Client: My target is a bacterial 4Fe-4S ferredoxin-type domain-containing protein, and my starting design is a 73-residue minibinder.

Target: MDDIYKQLAKHLDDLPGGFPSTESGVELRILRRLFTLEEAALALSLTLLPEEPAHVARRIHLPEEETARRLEEMAKKGLIYRIQPKDSAPRYLAWQFAIGIWEFHVNSLDRGLVEDMAEYIPLLLNIETWKKAPQLRTIPVSQSIPVEHKVMSYESAESLVRSHRRILVAPCICRREKRLAGEGCDRPEESCLVFGQGTDYYLRNGLGRLIDQEEALNILKEADRAGLVLSPSNSQVVSNICCCCGCCCGVLRTMKTHPEPAKIISSPFRVSVQDDLCDGCGICLDRCQMEALSMIDGLVAADLSRCIGCGLCVSTCPTKALSLERKPSSEQPDVPETMMKSYLKLARARGKLKPTRLLRMWMRSRL

Starting design: MSKEEAEELKKEVEEFMKAKNYSPEVVREVEKLLDRLADSDDPDDIIMDVFFILVKNSGDDLYSFGYLNGFDN

Predicted complex (target, then binder):
Amino acid sequence: MDDIYKQLAKHLDDLPGGFPSTESGVELRILRRLFTLEEAALALSLTLLPEEPAHVARRIHLPEEETARRLEEMAKKGLIYRIQPKDSAPRYLAWQFAIGIWEFHVNSLDRGLVEDMAEYIPLLLNIETWKKAPQLRTIPVSQSIPVEHKVMSYESAESLVRSHRRILVAPCICRREKRLAGEGCDRPEESCLVFGQGTDYYLRNGLGRLIDQEEALNILKEADRAGLVLSPSNSQVVSNICCCCGCCCGVLRTMKTHPEPAKIISSPFRVSVQDDLCDGCGICLDRCQMEALSMIDGLVAADLSRCIGCGLCVSTCPTKALSLERKPSSEQPDVPETMMKSYLKLARARGKLKPTRLLRMWMRSRL
Amino acid sequence: MSKEEAEELKKEVEEFMKAKNYSPEVVREVEKLLDRLADSDDPDDIIMDVFFILVKNSGDDLYSFGYLNGFDN
């Protein structure tokens, strides 16, 4: 019993996202809540390479029809990932715990799971690894975008939305978790945007609803009004945009405890203050999610070591004393072209990737 | 990575591209990357770029990696 869940924990830890062991064994309690013994055994038979049920069935020596049924049941529960090609059988693969399996349980949270995850989330996020291979980045809210600097298409939330035809909105697991724990805020839950082919998994699993570009832009506008940081996946072609608050988001909460979150969070911008325009109203103090702003001698002062360039303080500054400026070229973040590159960078940072072996294994699998 | 290792990998990739009928444009792009491999300070990045190009242009694997790359169907 413990042996199968320990094997599953190791299996998940070998994926890019990791699944560190703990002294308390809370990570094993989480797996026991999520997986039956039989589901854990089947999950261990999968890799990151998507496979049709016929291939899996041959490897595990089970009938194809039974294997297909069990794989689909597990995928629908959020335990493994499903990719659905247009004109062929679905393919199944092992998927990381976070961002992944955890988020796929947004509609099946209970108090016991939430309590165990509250213990585990701080242990799951490794700041040194995040510095090397951040999985989310920060982009400015639309009303705060600097006029005098070039804005890459992937730094504009509007450009990201307009570049995709398939968009889905799902509830934010972080805010839902905190609300279930009695610690949440009243910001919108319906705020997680999913793009492209990933919408198929979310839709089929009942995790969200398809929307058009105009509704997506309205959600982002409401995110600004509500004080939510725009956190797209760390890729130029995005898979998702999270809308995060400093009180509920596991990432922002963790980074807020660090003395210099600006050195950890990937962002191309930072706040600039024009003292002679500030009237001391203090609105921006409530907007900032990272405790980067304070009042000194009746005027706003910015701690640039804490600013993550989200633009929330800019969009509501009544005198326009606050603006965003592009960081120096030496401080500009590297944003991988695709999320696959971002995941592989994470695997490399954790010592889990052998690129030559991956390439050879994939080529052999296609011959 | 050694010159010998880079040449061996280049041969393997070229044989794969021929077997799977990759376009001449893709073949040239991949070969230019592989020619930099022995002299690169980060050969792993080059190998991953090759992997992504081959996957993207494979035809039958586009949907398998679409979610990871955010592509529309």
């Amino acid at each position: 019993m413990d042996d199968i869940y320990k094997q599953l924990a190791k299996h998940l830890d070998d994926l890019p996202g990791g699944f560190p062991s703990t002294e308390s064994g809370v990570e094993l309690r989480i797996l026991r809540r999520l997986f039956t013994l039989e589901e854990a055994a089947l999950a261990l038979s999968l890799t990151l390479l998507p496979e049709e049920p016929a291939h899996v069935a041959r490897r595990i020596h089970l009938p194809e029809e039974e294997t297909a049924r069990r794989l689909e049941e597990m995928a629908k529960k959020g335990l493994i990932y499903r990719i659905q090609p247009k004109d062929s059988a679905p393919r199944y693969l092992a998927w990381q715990f976070a961002i992944g399996i955890w988020e796929f349980h947004v509609n099946s949270l209970d108090r016991g799971l939430v309590e165990d995850m509250a213990e585990y989330i701080p242990l799951l996020l490794n700041i040194e690894t995040w510095k090397k291979a951040p999985q989310l980045r920060t982009i400015p809210v639309s009303q705060s975008i600097p006029v005098e600097h070039k804005v890459m298409s992937y730094e504009s939330a509007e450009s990201l939305v307009r570049s995709h035809r398939r968009i889905l909105v799902a509830p934010c697991i972080c805010r839902r978790e905190k609300r279930l724990a009695g610690e949440g805020c009243d910001r919108p839950e319906e705020s997680c945007l999913v793009f492209g082919q990933g919408t198929d998994y979310y839709l089929r699993n009942g995790l969200g609803r398809l929307i058009d570009q105009e509704e997506a832009l309205n959600i982002l506008k409401e995110a600004d009004r509500a004080g939510l940081v725009l956190s797209p996946s760390n890729s130029q072609v995005v898979s998702n945009i999270c809308c995060c608050c400093g009180c509920c988001c596991g990432v922002l909460r963790t980074m807020k405890t660090h003395p210099e979150p600006a050195k950890i969070i990937s962002s191309p911008f930072r706040v600039s203050v024009q003292d002679d325009l500030c009237d001391g109203c203090g609105i921006c103090l409530d907007r900032c999610q990272m405790e980067a702003l304070s009042m000194i001698d009746g005027l706003v002062a910015a701690d640039l070591s804490r600013c993550i360039g989200c633009g929330l303080c800019v969009s509501t500054c009544p005198t326009k004393a606050l603006s965003l400026e592009r960081k120096p070229s030496s401080e500009q973040p590297d944003v991988p072209e695709t999320m696959m590159k971002s995941y592989l960078k994470l695997a490399r940072a954790r010592g889990k990737l052998k690129p030559t072996r991956l390439l050879r294994m994939w080529m052999r699998s296609r011959l | 990575m050694s010159k010998e290792e880079a040449e061996e990998l280049k041969k393997e990739v070229e044989e794969f591209m021929k077997a799977k009928n990759y376009s001449p444009e893709v073949v040239r792009e991949v070969e230019k990357l592989l020619d930099r491999l022995a002299d690169s300070d980060d050969p792993d990045d080059i190998i991953m770029d090759v992997f992504f190009i081959l996957v993207k242009n494979s035809g039958d694997d586009l949907y398998s990696f679409g979610y990871l790359n955010g592509f529309d169907n």

How does the binder sit?

Consultant: All the structures and outcomes here come from computation, not from experiment. Binder helices 1 and 3 lie against a helical stretch near the target's C-terminus, where the binder's F16, I47, M48, F51, L54 and V55 cover the target's P355, L358, L359, W362 and M363. Around this hydrophobic patch, the binder's E12 forms a salt bridge with target R360, D42 and D45 with target R348, and D49 with target K341. Helix 4 and the tail reach toward the target's W95, M340 and Q197.

Client: What does Y63A do, in helix 4?

Consultant: Predicted binding is unchanged. Neither tyrosine nor alanine keeps a consistent hold on the target, which suggests the ring contributes little. Elsewhere, binder K20 loses touch with target L367, and binder F65 with target M340. The starting design remains the current lead.

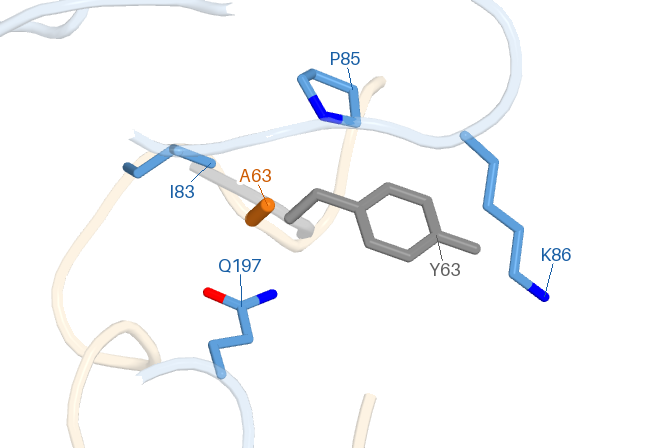
Y63A near the target's I83, P85, K86 and Q197, with the old side chain in gray, the new one in orange and target residues in blue. Throughout, dashed lines are the polar contacts of just the one model drawn; the text goes by what most predictions agree on, which may be fewer bonds.

Client: And E12Q, in helix 1?

Consultant: This candidate ranks level with the current lead. The salt bridge to target R360 becomes a hydrogen bond to the same arginine. A neutral polar partner seems to serve about as well as a charged one, and E12 stays.

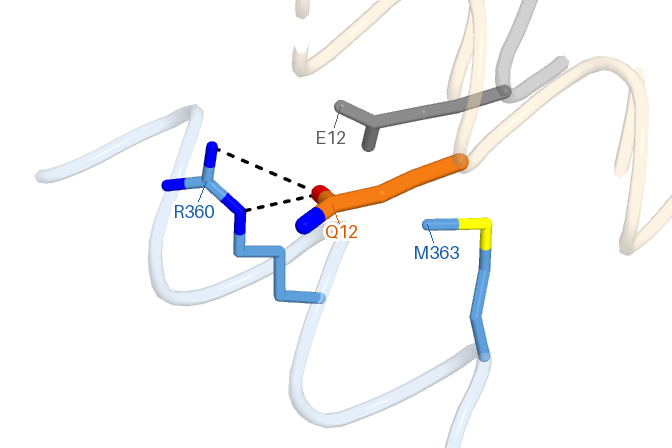
E12Q beside the target's R360 and M363.

Client: What about F16L, one turn along?

Consultant: Predicted affinity holds steady. Phenylalanine rests against the target's W362, M363, R366 and L367, and leucine keeps all but R366. Binder K20 moves from target L367 to R366, while binder L9 picks up target L359. A smaller hydrophobic side chain apparently suffices, but the mutation is not adopted.

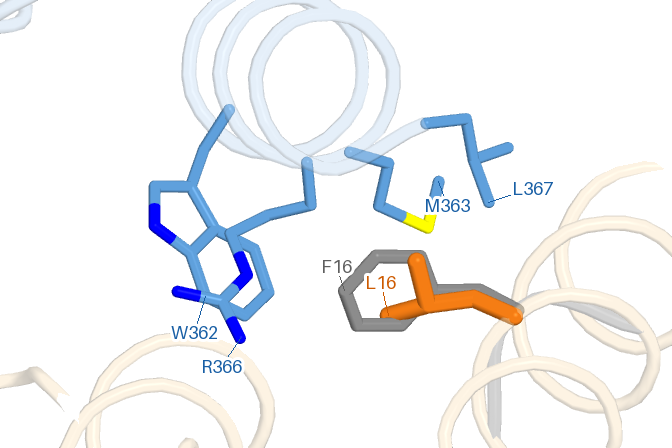
F16L among the target's W362, M363, R366 and L367, with the old binder overlaid on the new pose.

Client: How does D72A fare, in the tail?

Consultant: It leaves predicted binding unchanged. The aspartate lies against target H164 and hydrogen-bonds to the backbone of target R165. Alanine does neither, so those contacts look dispensable, as they often are at a flexible chain end. The current lead keeps D72.

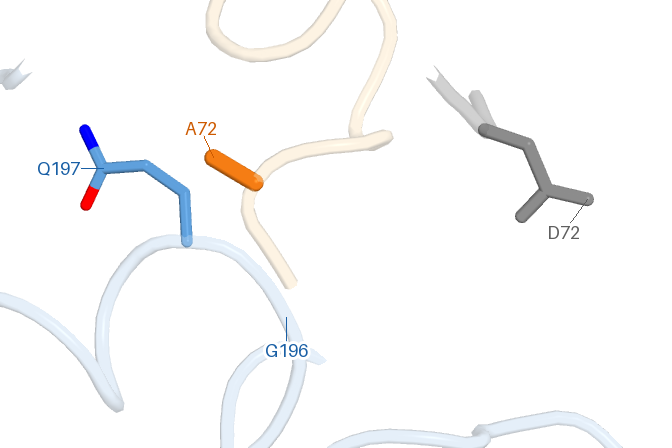
D72A near the target's G196 and Q197, with the old binder overlaid on the new pose.

Client: What happens with Y22M, in the loop after helix 1?

Consultant: The ranking is about the same. Tyrosine only grazes target W362, and methionine finds no lasting partner, so there is probably little to lose. Binder K20 again trades target L367 for R366. Y22 stays.

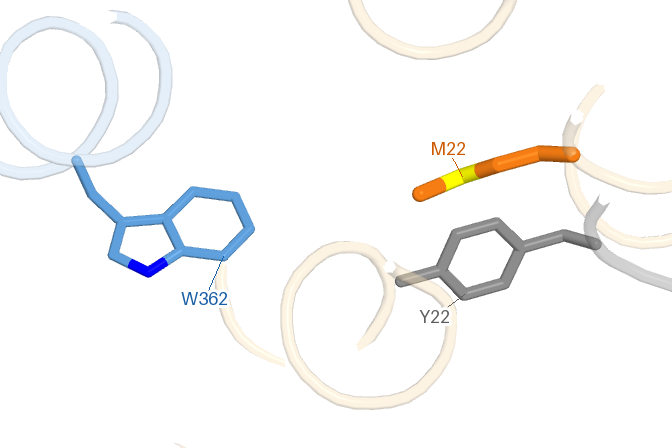
Y22M near the target's W362.

Client: And Y67Q, in the loop after helix 4?

Consultant: Predicted affinity is essentially unchanged. The tyrosine ring sits against the target's Y81 and W95. Glutamine instead meets target I83, and its backbone hydrogen-bonds to target Q197. The new contacts may offset the lost aromatic ones. The starting design is still the current lead.

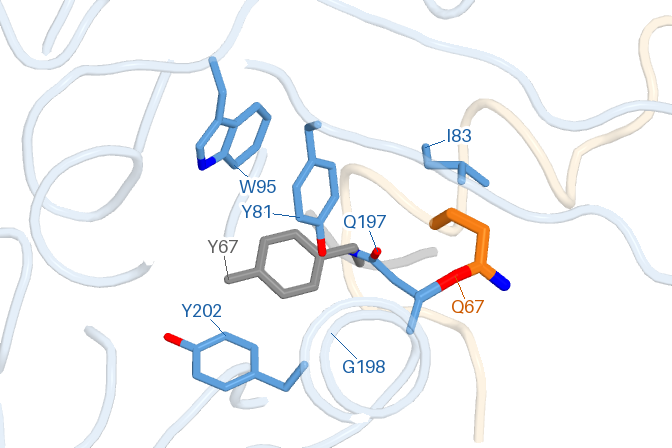
Y67Q with the target's Y81, I83, W95 and Q197.

Client: What does D45I do, in helix 3?

Consultant: Predicted binding is improved, and this candidate becomes the current lead. Aspartate forms a salt bridge with target R348, whereas isoleucine nestles against that residue. Arginine has a hydrocarbon stretch that can accept a nonpolar neighbour, and binder D42 already supplies a counter-charge, so a second acid may be redundant. Binder Y67 also gains a hydrogen bond to the backbone of target L48, while binder F65 leaves target M340, so the benefit may not be wholly local.

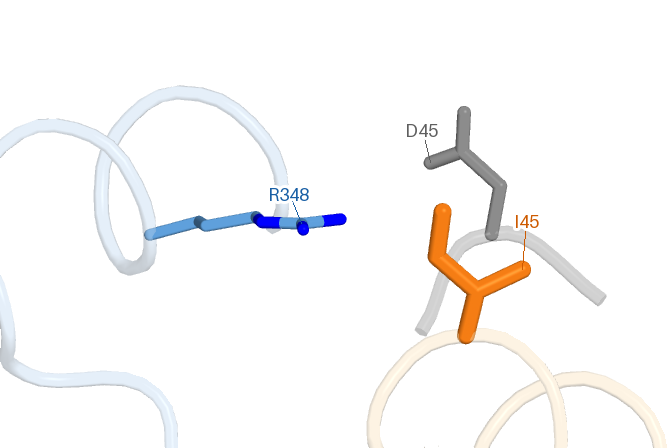
D45I beside the target's R348.

Client: What about S64W, in helix 4?

Consultant: It ranks alongside the D45I design. Serine has no regular partner, while tryptophan reaches the target's L49, P50, I83 and M340. The binder also repositions, bringing its D61 to the target's W362 and R366 but costing its Y67 the contacts with target L48, P50 and L93. The large ring seems to exchange one set of interactions for another, and it is not carried forward.

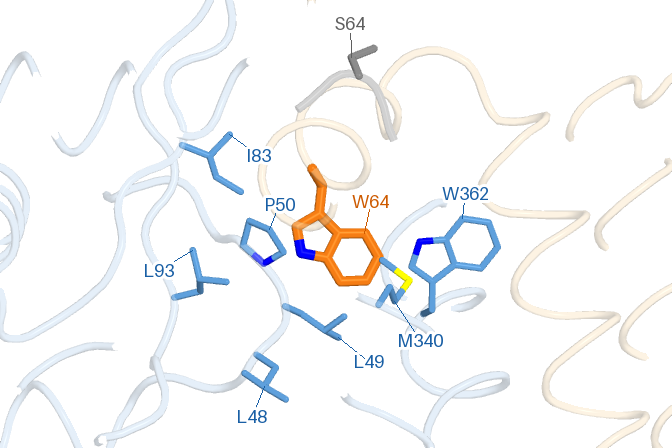
S64W among the target's L49, P50, I83 and M340, with the old binder overlaid on the new pose.

Client: And D72E, back in the tail?

Consultant: Predicted binding is unchanged. In the current lead, D72 rests against target G196. The longer glutamate keeps that contact, adds target H164 and hydrogen-bonds to the backbone of target R165 and R166. With alanine also neutral, this side chain appears to matter little, and it remains aspartate.

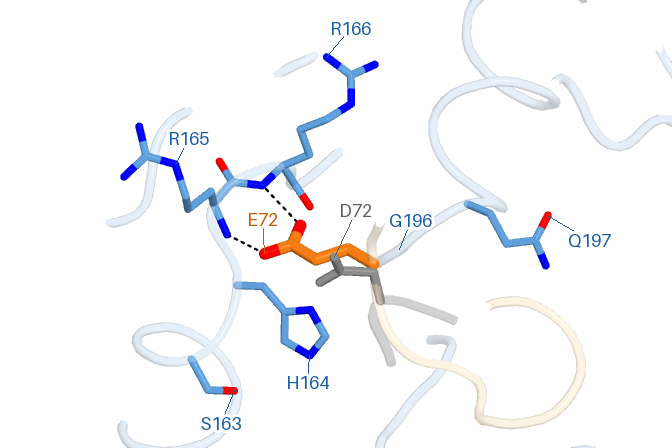
D72E with the target's H164, R165, R166 and G196.

Client: How does M48V fare, in helix 3?

Consultant: Predicted affinity increases, so the current lead now carries both D45I and M48V. Methionine spans the target's L344, L353, P355 and L358, while valine touches only P355. Farther away, binder F65 gains target I83. The local contacts do not explain the result. Possibly the compact, less flexible side chain lets the binder settle more comfortably.

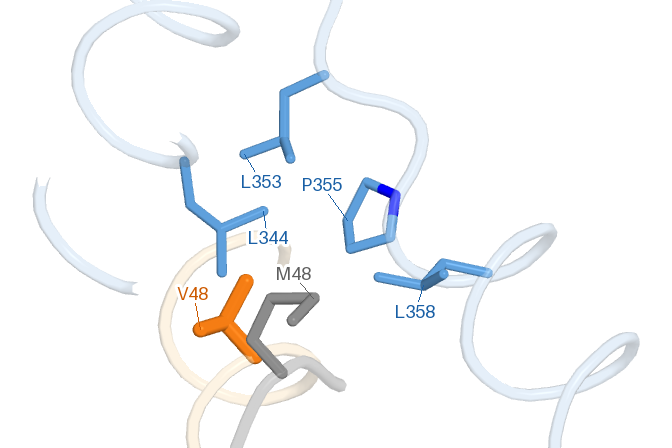
M48V with the target's L344, L353, P355 and L358.

Client: What happens with Y67F?

Consultant: This candidate ranks about equal to the current lead. Removing the hydroxyl loses the hydrogen bond to the backbone of target L48, but the ring stays among the target's P50, I83, L93, W95 and M340 and adds Y81. The hydroxyl looks optional, and the earlier glutamine result suggests even the ring may be replaceable. Y67 stays.

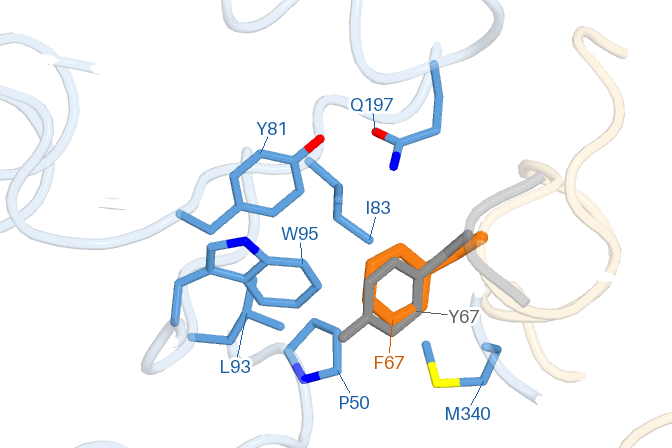
Y67F among the target's P50, Y81, I83, L93, W95 and M340.

Client: And D60A, in the loop before helix 4?

Consultant: Predicted binding is reduced, so D60 is kept. In the current lead, this aspartate hydrogen-bonds to target W362 and forms a salt bridge with target R366. Alanine merely brushes R366. Binder D61 takes over the hydrogen bond, but binder K20 now sits close to R366, positive against positive. The binder's L62 also loses target P50, and its F65 loses target I83 and P85. The acid probably both balances the arginine and steadies the start of helix 4.

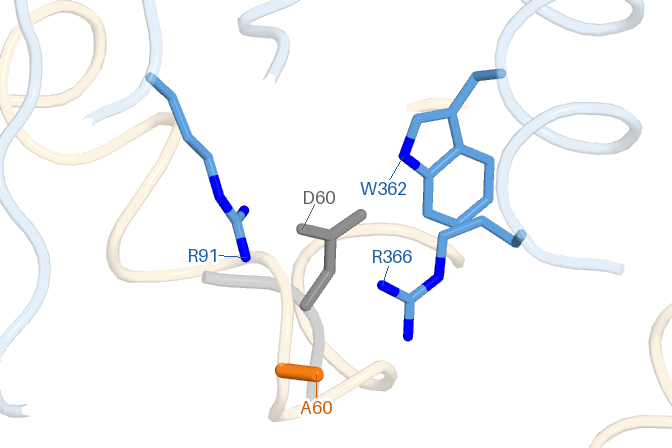
D60A near the target's R91, W362 and R366.

Client: What does I47V do, in helix 3?

Consultant: Predicted affinity stays where it is. Valine, one carbon shorter, keeps the target's P355 and L359 but lets go of T356, which seems a minor contact. The current lead retains I47.

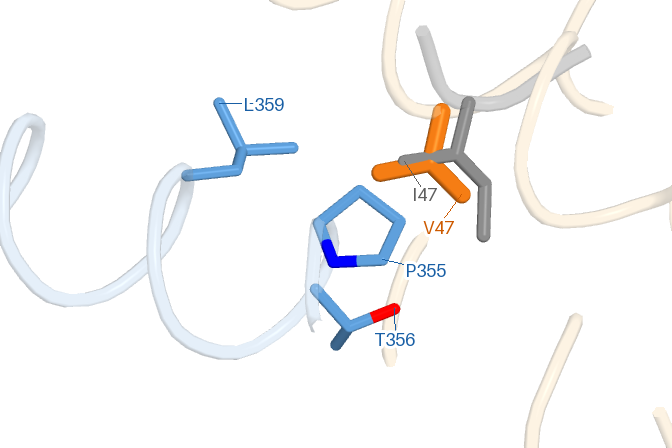
I47V with the target's P355, T356 and L359.

Client: What about N69T, in the tail?

Consultant: It ranks neither higher nor lower. Asparagine only skims target T338, and threonine is similarly loose against T338 and V237. Elsewhere, binder D61 gains a salt bridge with target R366, while binder D60 loses its hydrogen bond to target W362, and the binder's L62 and F65 lose target P50 and I83. The position looks peripheral, and the mutation is not kept.

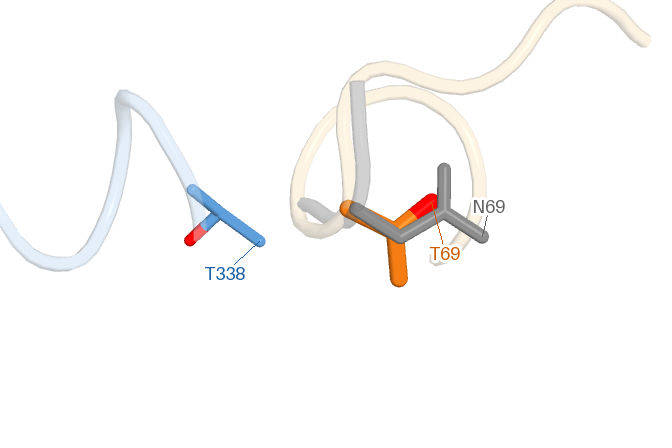
N69T near the target's T338.

Client: Which design comes out best overall?

Consultant: The one combining D45I and M48V. It ranks far higher than the start, and its interface is predicted with confidence.

Final design: MSKEEAEELKKEVEEFMKAKNYSPEVVREVEKLLDRLADSDDPDIIIVDVFFILVKNSGDDLYSFGYLNGFDN

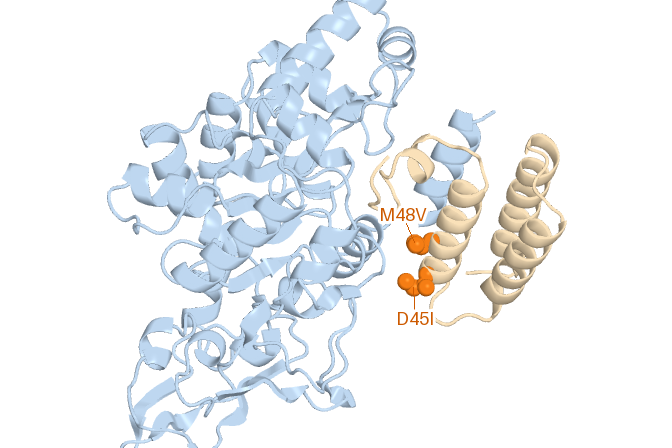
The whole final complex, with the target in pale blue, the binder in pale orange and the side chains that differ from the start as orange spheres.

Client: So what does this target want from a binder?

Consultant: The predictions favor hydrophobic cover over the target's P355, L358, L359, W362 and M363, supplied by the binder's V13, F16, I47, V48, F51, L54 and V55. Much of that rests on contacts alone, though leucine is tolerated at 16 and valine at 47. They prefer compact valine to methionine at binder position 48, and isoleucine to aspartate at 45, with binder D42 still pairing with target R348. They also favor an acid at binder position 60, facing the target's W362 and R366, whereas neutral glutamine will do at 12.

The binder's F65 and Y67 cover a second patch around the target's P50, I83 and W95, where position 67 is forgiving. Binder positions 22, 63, 69 and 72 make little difference in the substitutions tried. Avoid stripping the acid from position 60, and avoid adding bulk just to gain contacts: tryptophan at 64 and glutamate at 72 touch more of the target with no predicted gain in binding.